Engineer: The target is a DUF7793 domain-containing protein: MDHKMWYDTDNDILCLEFTRDYLLEDVDPVINRSIELLEGKPYRQMMIFISKTAKVENRETREKTSQAFVTANIQDVAFVGGSAANRMIAKVMLKTGAVKTQGDFFKSKENGIQWLKSKR

The starting design is a 70-residue minibinder: GLREEIKELYEQLAKVIGKDDQESMDILIAIAEKIDELGDESIDLDQVYPWHYAGNGPAVLKAINDWLNN

The two are predicted to dock like this:
């Protein structure tokens, strides 16, 4: 999988950084990797670094991603950066299917980390 | 230009907002894409919530319309 995913052990946060457009074919690998990285971890929190230039492919990709937050049992997600379009897409994903997942938007990683820790 | 394209999308949004949440969300994403192409960061769509709120439709339309007329 091309996108960067890692677990930040200093902060106990699952991280995802898009390296190119986010496609429908990426959704299942990202879900599966999220489940793997969160195995045995103390929190269900994710940080997603949104590109200003990479796009989310289509409505089906958004809908499947919304369900993925539920499938991976993600409780909180912090979105960092992004363009107006990508932030709107993230809002849609959070509200269309992932009713329990809390999400918010931040200009900086540091603010995202502080917000996620405040939810613990 | 891009502002005229946004105006056309706004008019389409006005017809469906509060009636078809999914189409409304698609149109709002398209508007945000055009704003990105303009490079105009003066509009704050972060306060615009595209989901299901039929009662929120007037506020969403007002925010976009105010931007179009400024």
């Amino acid at each position: 999988m091309d996108h960067k995913m890692w677990y930040d052990t200093d902060n106990d946060i699952l991280c995802l950084e898009f390296t190119r457009d986010y496609l429908l074919e990426d959704v299942d690998p990202v879900i599966n990797r999220s489940i793997e990285l969160l195995e045995g971890k103390p929190y269900r929190q994710m940080m997603i670094f949104i590109s200003k230039t990479a796009k989310v492919e289509n409505r089906e990709t958004r809908e499947k991603t919304s369900q993925a937050f539920v499938t991976a049992n993600i409780q909180d997600v912090a979105f960092v950066g992004g363009s107006a379009a990508n932030r709107m897409i993230a809002k849609v994903m959070l509200k269309t299917g992932a009713v329990k997942t809390q999400g918010d938007f931040f200009k900086s990683k540091e603010n995202g980390i502080q917000w996620l820790k405040s939810k613990r | 230009g891009l502002r005229e394209e946004i105006k056309e999308l706004y008019e389409q949004l006005a017809k469906v907002i509060g009636k078809d949440d999914q189409e409304s969300m698609d149109i709002l994403i398209a508007i945000a894409e055009k704003i990105d192409e303009l490079g105009d960061e003066s509009i704050d769509l972060d306060q615009v919530y595209p989901w299901h709120y039929a009662g929120n439709g007037p506020a969403v339309l007002k925010a976009i319309n105010d931007w179009l007329n400024n």

How does it sit?

Analyst: The structures and binding effects here are all predictions and may be mistaken. Binder helix 2 lies across target Ala84, Ala85, Met88, Ile89 and Val92. Along that helix, Asp26 forms salt bridges with target Arg59 and Arg62, and Asp36 hydrogen-bonds to target Ser83 and the adjoining backbone. From binder helix 3, Asp46 pairs with target Arg87 and Lys91.

Engineer: With that binder as the template, what does Gln22Phe/Asp26Val do?

Analyst: It gives a predicted loss. Binder Gln22 rests against target Arg59, beside the Asp26 salt bridges. The variant cannot be placed reliably, but two hydrophobic side chains probably suit this charged patch poorly.

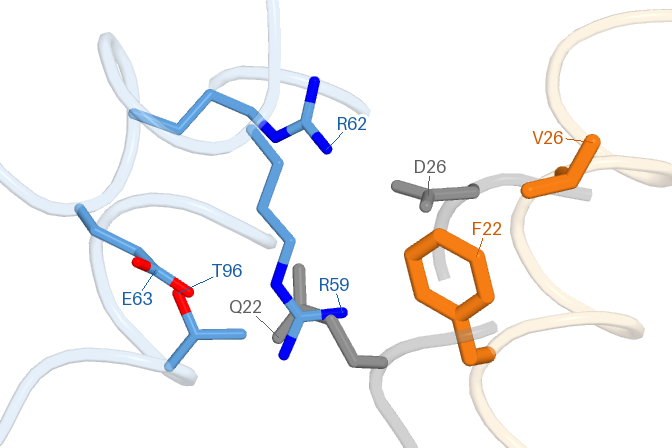
Gln22Phe/Asp26Val near target Arg59 and Arg62, with old side chains gray, new ones orange and target residues blue. Dashes in these pictures mark polar contacts in a single prediction; only those that persist from model to model count as bonds in the text.

Engineer: And Met25Ile?

Analyst: Predicted binding is about unchanged, so the template stays. Binder Met25 leans on target Val92. Isoleucine keeps the position hydrophobic, which may explain the tolerance, though its placement is uncertain.

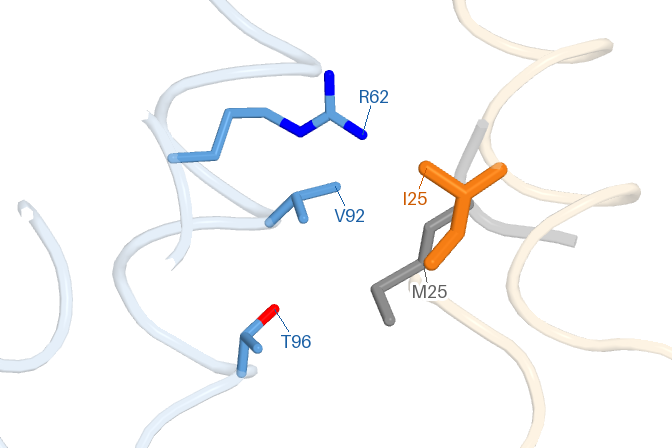
Met25Ile with target Arg62, Val92 and Thr96.

Engineer: What about Ala32Val/Glu33Asn?

Analyst: That is less likely to bind, by the model. Binder Ala32 fits against target Ala84 and Ala85, and binder Glu33 also meets that Ala85. No dependable arrangement emerges, and neither substitution can be blamed alone.

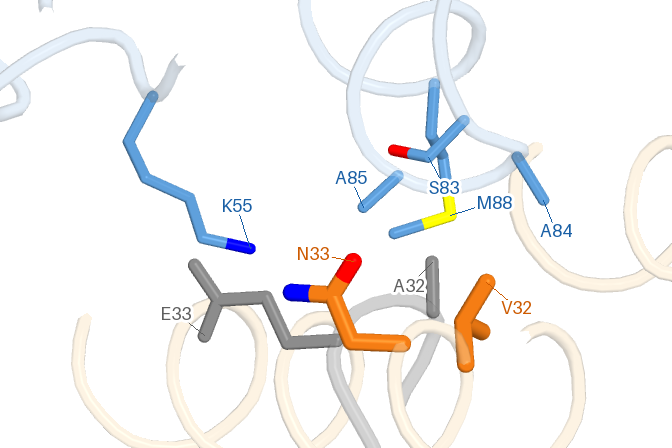
Ala32Val/Glu33Asn near target Ala84, Ala85 and Met88.

Engineer: How does Glu33Gln fare?

Analyst: It brings a large predicted gain and becomes the template. Where glutamate rests on target Ala85, the similarly sized but neutral glutamine only brushes target Lys55, Val56, Ala85 and Ile89. Shedding a charge beside nonpolar residues may make it easier to displace water. Elsewhere, binder Glu23 and Asp44 gain salt bridges to target Arg59 and Arg87, respectively.

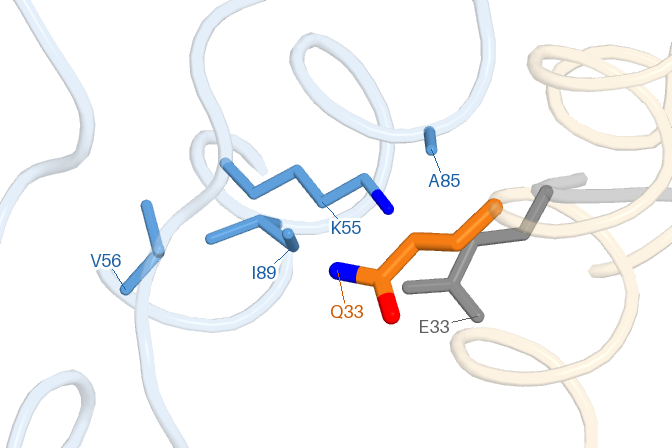
Glu33Gln with target Lys55, Val56, Ala85 and Ile89.

Engineer: What happens with Tyr53Trp, in helix 3?

Analyst: A large predicted loss follows. The tyrosine lies against target Lys95, whereas tryptophan finds no lasting contact, perhaps because its bigger ring fits poorly. The salt bridges from binder Glu23 and Glu37 to target Arg59 and Lys55 also disappear.

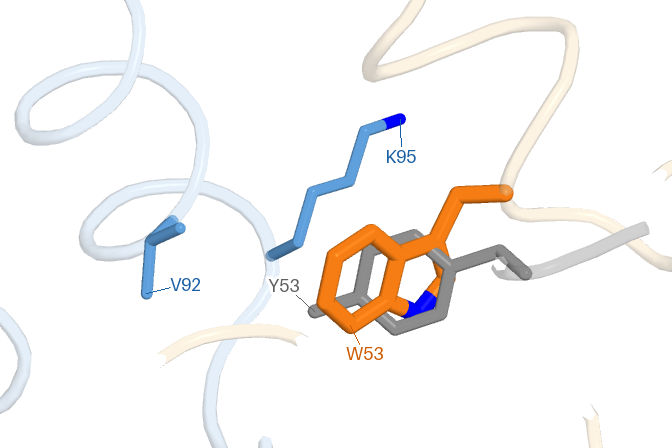
Tyr53Trp with target Val92 and Lys95.

Engineer: And Ile29Leu/Asp46Arg?

Analyst: By the model, it is far less likely to bind. Binder Ile29 nestles against target Arg62 and Ile89, while binder Asp46 bridges target Arg87 and Lys91. The new geometry is unresolved. Arginine would plausibly repel that positive pair, but leucine's different branching could also matter.

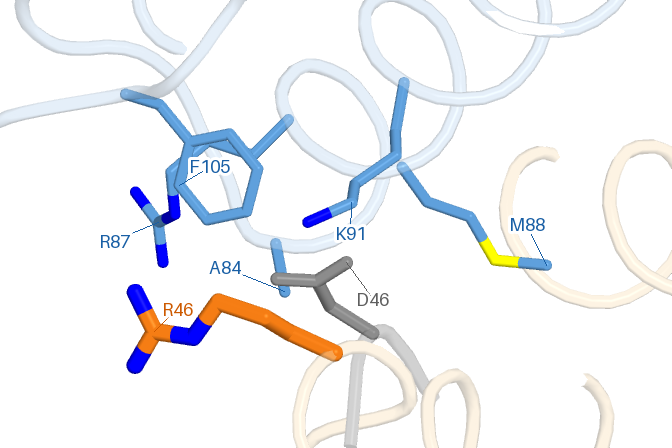
Asp46Arg near target Arg87, Met88 and Lys91.

Engineer: What does the round with Met25Gln/Asp36Leu show?

Analyst: The predicted loss is large. Binder Met25 grazes target Met88 and Val92, and binder Asp36 hydrogen-bonds to target Ser83 and the Ala85 backbone. With no trustworthy placement, chemistry suggests two costs: leucine's side chain cannot make those bonds, and glutamine brings polarity to a greasy surface.

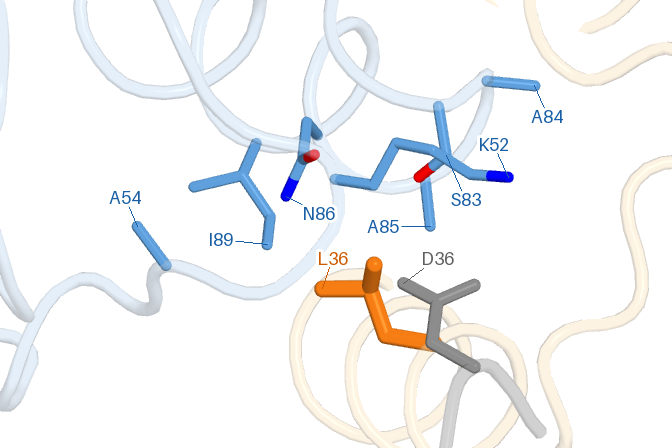
Asp36Leu near target Ser83, Ala84 and Ala85.

Engineer: How about Asp26Tyr/Asp44Glu?

Analyst: Binding becomes much less likely in the model. Tyrosine removes the charge facing target Arg59 and Arg62, while glutamate lengthens the binder loop acid that pairs with target Arg87. The first looks more disruptive, but the two are not separated, and the variant's position is unclear.

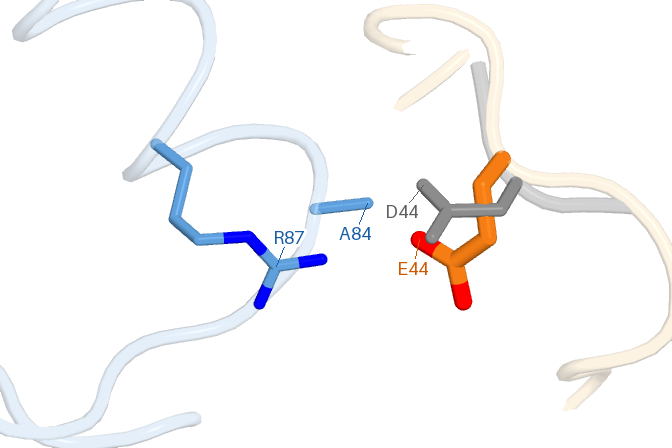
Asp44Glu, laid onto the earlier design's pose, with target Ala84 and Arg87.

Engineer: What comes of Ala14Val/Met25Ile?

Analyst: A predicted gain, and both join the template. Binder position 14, in helix 1, has no stable target contact before or after. Isoleucine skims target Val92, where methionine also reaches target Met88. In the binder, Trp51 picks up target Met88 and Val92, His52 meets target Lys95, and Tyr49 leaves target Met88 and Lys91. That repacking may help. Met25Ile alone is neutral on the starting design, but the template now differs, so credit stays with the pair.

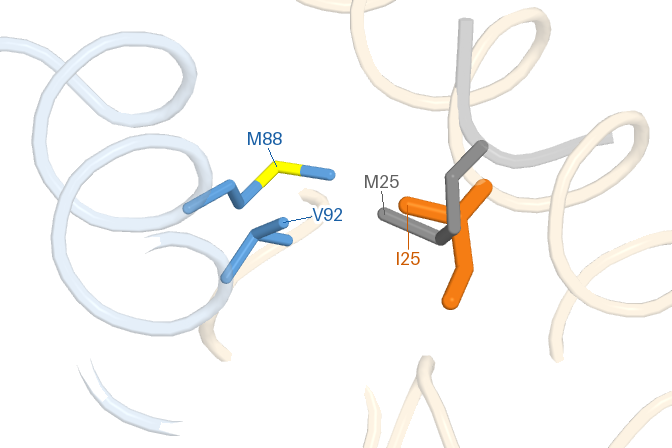
Met25Ile with target Met88 and Val92.

Engineer: And Ala32Val/Gln33Asn?

Analyst: This is a large predicted loss. Valine keeps alanine's contacts with target Ala85 and Met88, but the shorter asparagine trades glutamine's fit against target Ala85 for glancing contact there and at Lys55. Binder Glu37 also loses its salt bridge to that lysine. Extra bulk, shorter reach or both could be responsible.

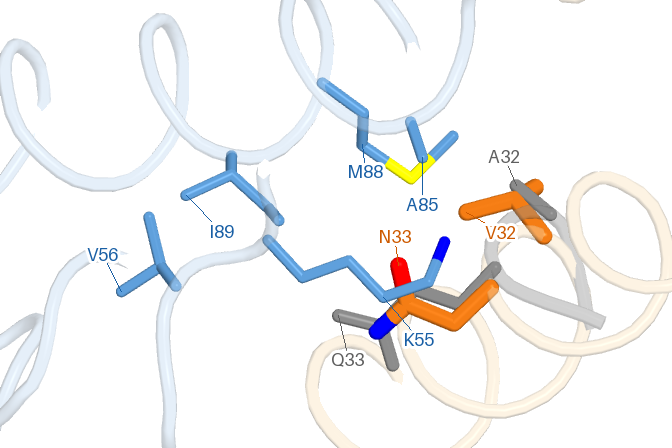
Ala32Val/Gln33Asn near target Lys55, Ala85 and Met88.

Engineer: What does Ile25Leu/Gln33Tyr do?

Analyst: It leaves the design less likely to bind, by the model. Leucine sits more fully against target Val92. Tyrosine keeps target Ala85, adds target Lys55 and Ile89, and hydrogen-bonds to target Asn86 and the Val56 backbone. Those richer contacts do not explain the result, though binder Asp44 does lose its bridge to target Arg87.

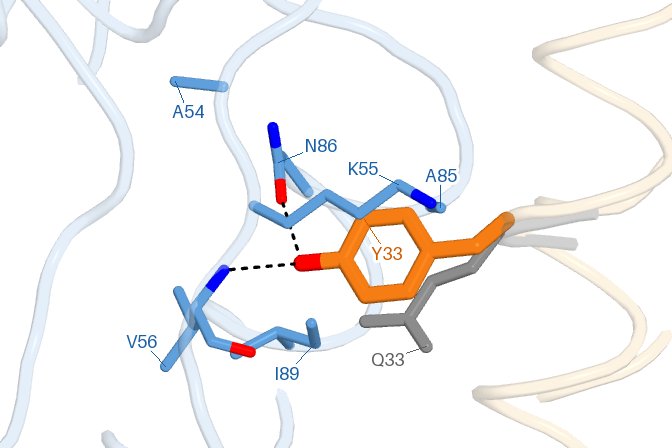
Gln33Tyr near target Lys55, Val56, Ala85, Asn86 and Ile89.

Engineer: How does Lys15Glu/Gln22Pro fare?

Analyst: The model finds it more likely to bind, and both carry forward. Neither residue at binder position 15 holds a target contact, and proline touches target Arg59 more lightly than glutamine does. The benefit may be indirect: binder Ile25 settles onto target Val92, binder Leu45 shifts from target Met88 to Ala84, and binder Asp46 adds a backbone hydrogen bond with target Lys91. Neither substitution is isolated.

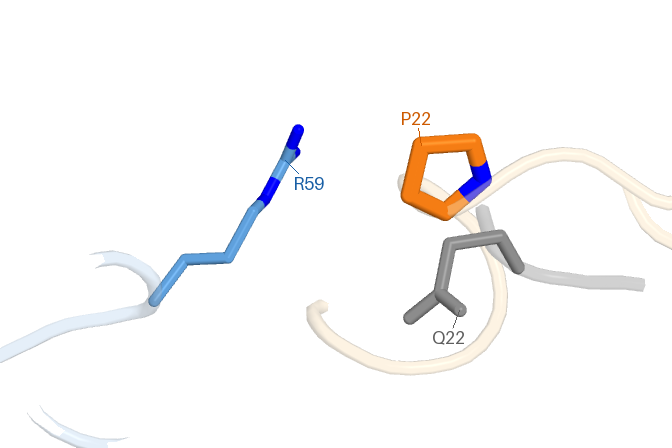
Gln22Pro with target Arg59.

Engineer: What about Glu23Arg/Ile29Ser?

Analyst: It produces a large predicted loss. Binder Glu23 brushes target Arg59, and binder Ile29 fills the space among target Arg62, Met88 and Ile89. The new contacts are uncertain, but serine probably leaves a gap, and arginine puts like charges together.

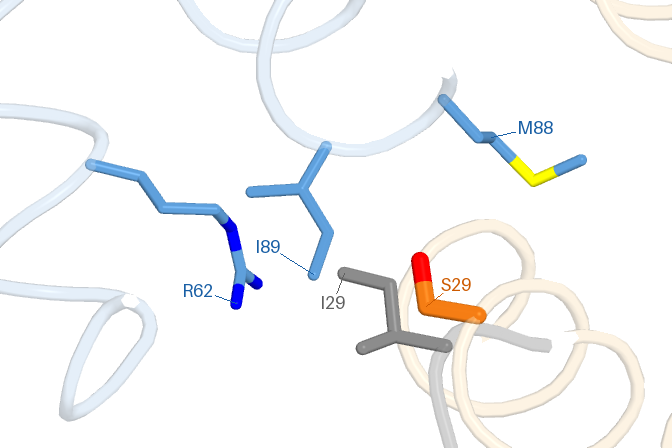
Ile29Ser with target Arg62, Met88 and Ile89.

Engineer: And the round with Glu37Met/Leu45Gln?

Analyst: That design is far less likely to bind, by the model. Binder Glu37 just reaches target Lys55, while binder Leu45 covers target Ala84. No reliable complex emerges. Losing either an acid near lysine or a hydrophobic contact might account for it.

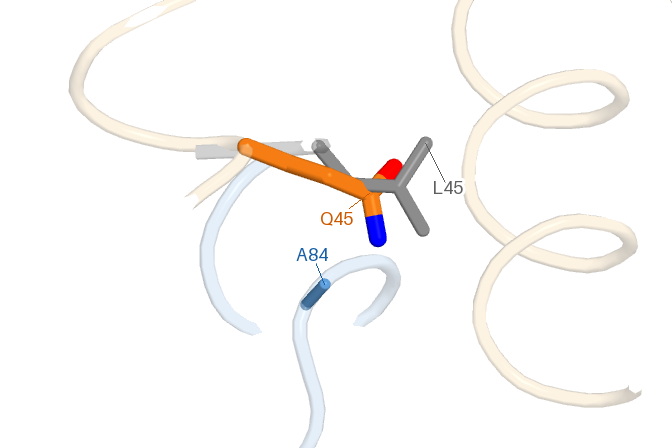
Leu45Gln with target Ala84.

Engineer: What happens with Leu28Arg/Ala32Val?

Analyst: The model predicts a large loss. Binder Leu28 lightly touches target Met88, and binder Ala32 sits against target Ala85 and Met88. The variant's placement is doubtful, though charge and bulk may both be unwelcome here. Ala32Val features in three losses, always with another substitution, so it is only a suspect.

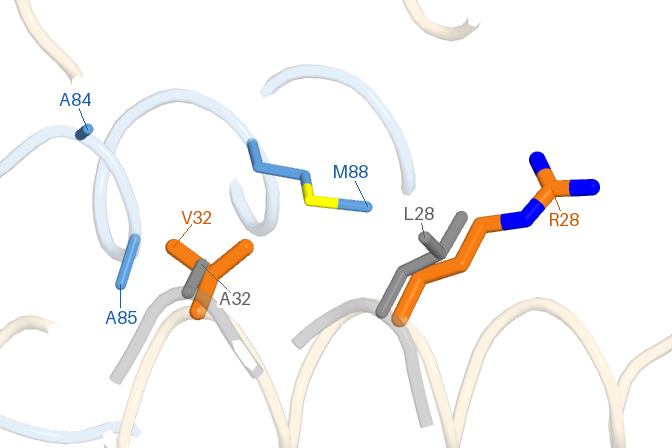
Leu28Arg/Ala32Val with target Ala84, Ala85 and Met88.

Engineer: How about Ile29Val?

Analyst: That gives a predicted loss. One carbon smaller, valine keeps target Ile89 but loses target Arg62 and Met88. The site seems to need isoleucine's reach as well as its hydrophobicity.

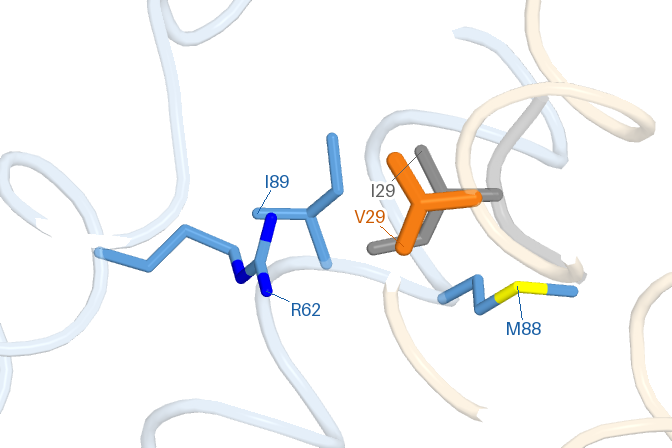
Ile29Val with target Arg62, Met88 and Ile89.

Engineer: And Asp26Asn?

Analyst: The predicted loss is large. Asparagine still lies against target Arg59 and hydrogen-bonds to target Arg62, but both salt bridges vanish, along with some contacts from binder helix 3. Since the shape hardly changes, charge is the likely requirement, consistent with the losses involving valine and tyrosine here.

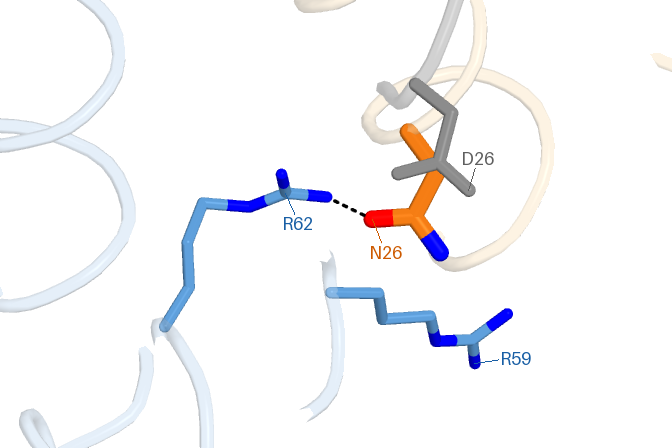
Asp26Asn with target Arg59 and Arg62.

Engineer: Which design comes out best?

Analyst: The one carrying Ala14Val/Lys15Glu/Gln22Pro/Met25Ile/Glu33Gln, a large predicted gain over the start, with a confidently modelled interface.

Its sequence is: GLREEIKELYEQLVEVIGKDDPESIDILIAIAQKIDELGDESIDLDQVYPWHYAGNGPAVLKAINDWLNN

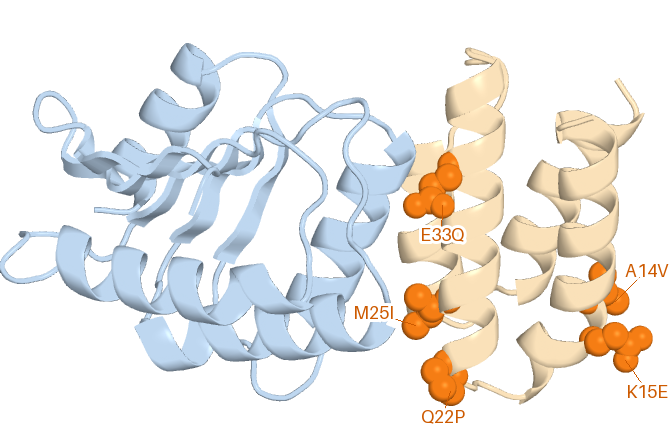
The final complex, with the target pale blue, the binder pale orange and side chains that differ from the start as orange spheres.

Engineer: What does this target want from a binder?

Analyst: The predictions favor a hydrophobic center bordered by acids. On the binder, Asp26 pairs with target Arg59 and Arg62, Asp46 with target Arg87 and Lys91, and Asp36 with target Ser83 and the neighboring backbone. Evidence is clearest for Asp26, the only one of these changed alone.

Between them, the predictions favor binder Ile29 against target Met88 and Ile89, a hydrophobic residue at 25, probably a small alanine at 32, and neutral glutamine at 33. Binder Leu45, Val48, Tyr49 and Tyr53 extend the cover from target Ala84 to Lys95.

They argue against neutralizing binder Asp26, shrinking Ile29 or enlarging Tyr53 to tryptophan. Paired substitutions also caution against positive charges facing the target's basic residues and polar groups on its hydrophobic surface. Extra contacts alone do not ensure a predicted gain.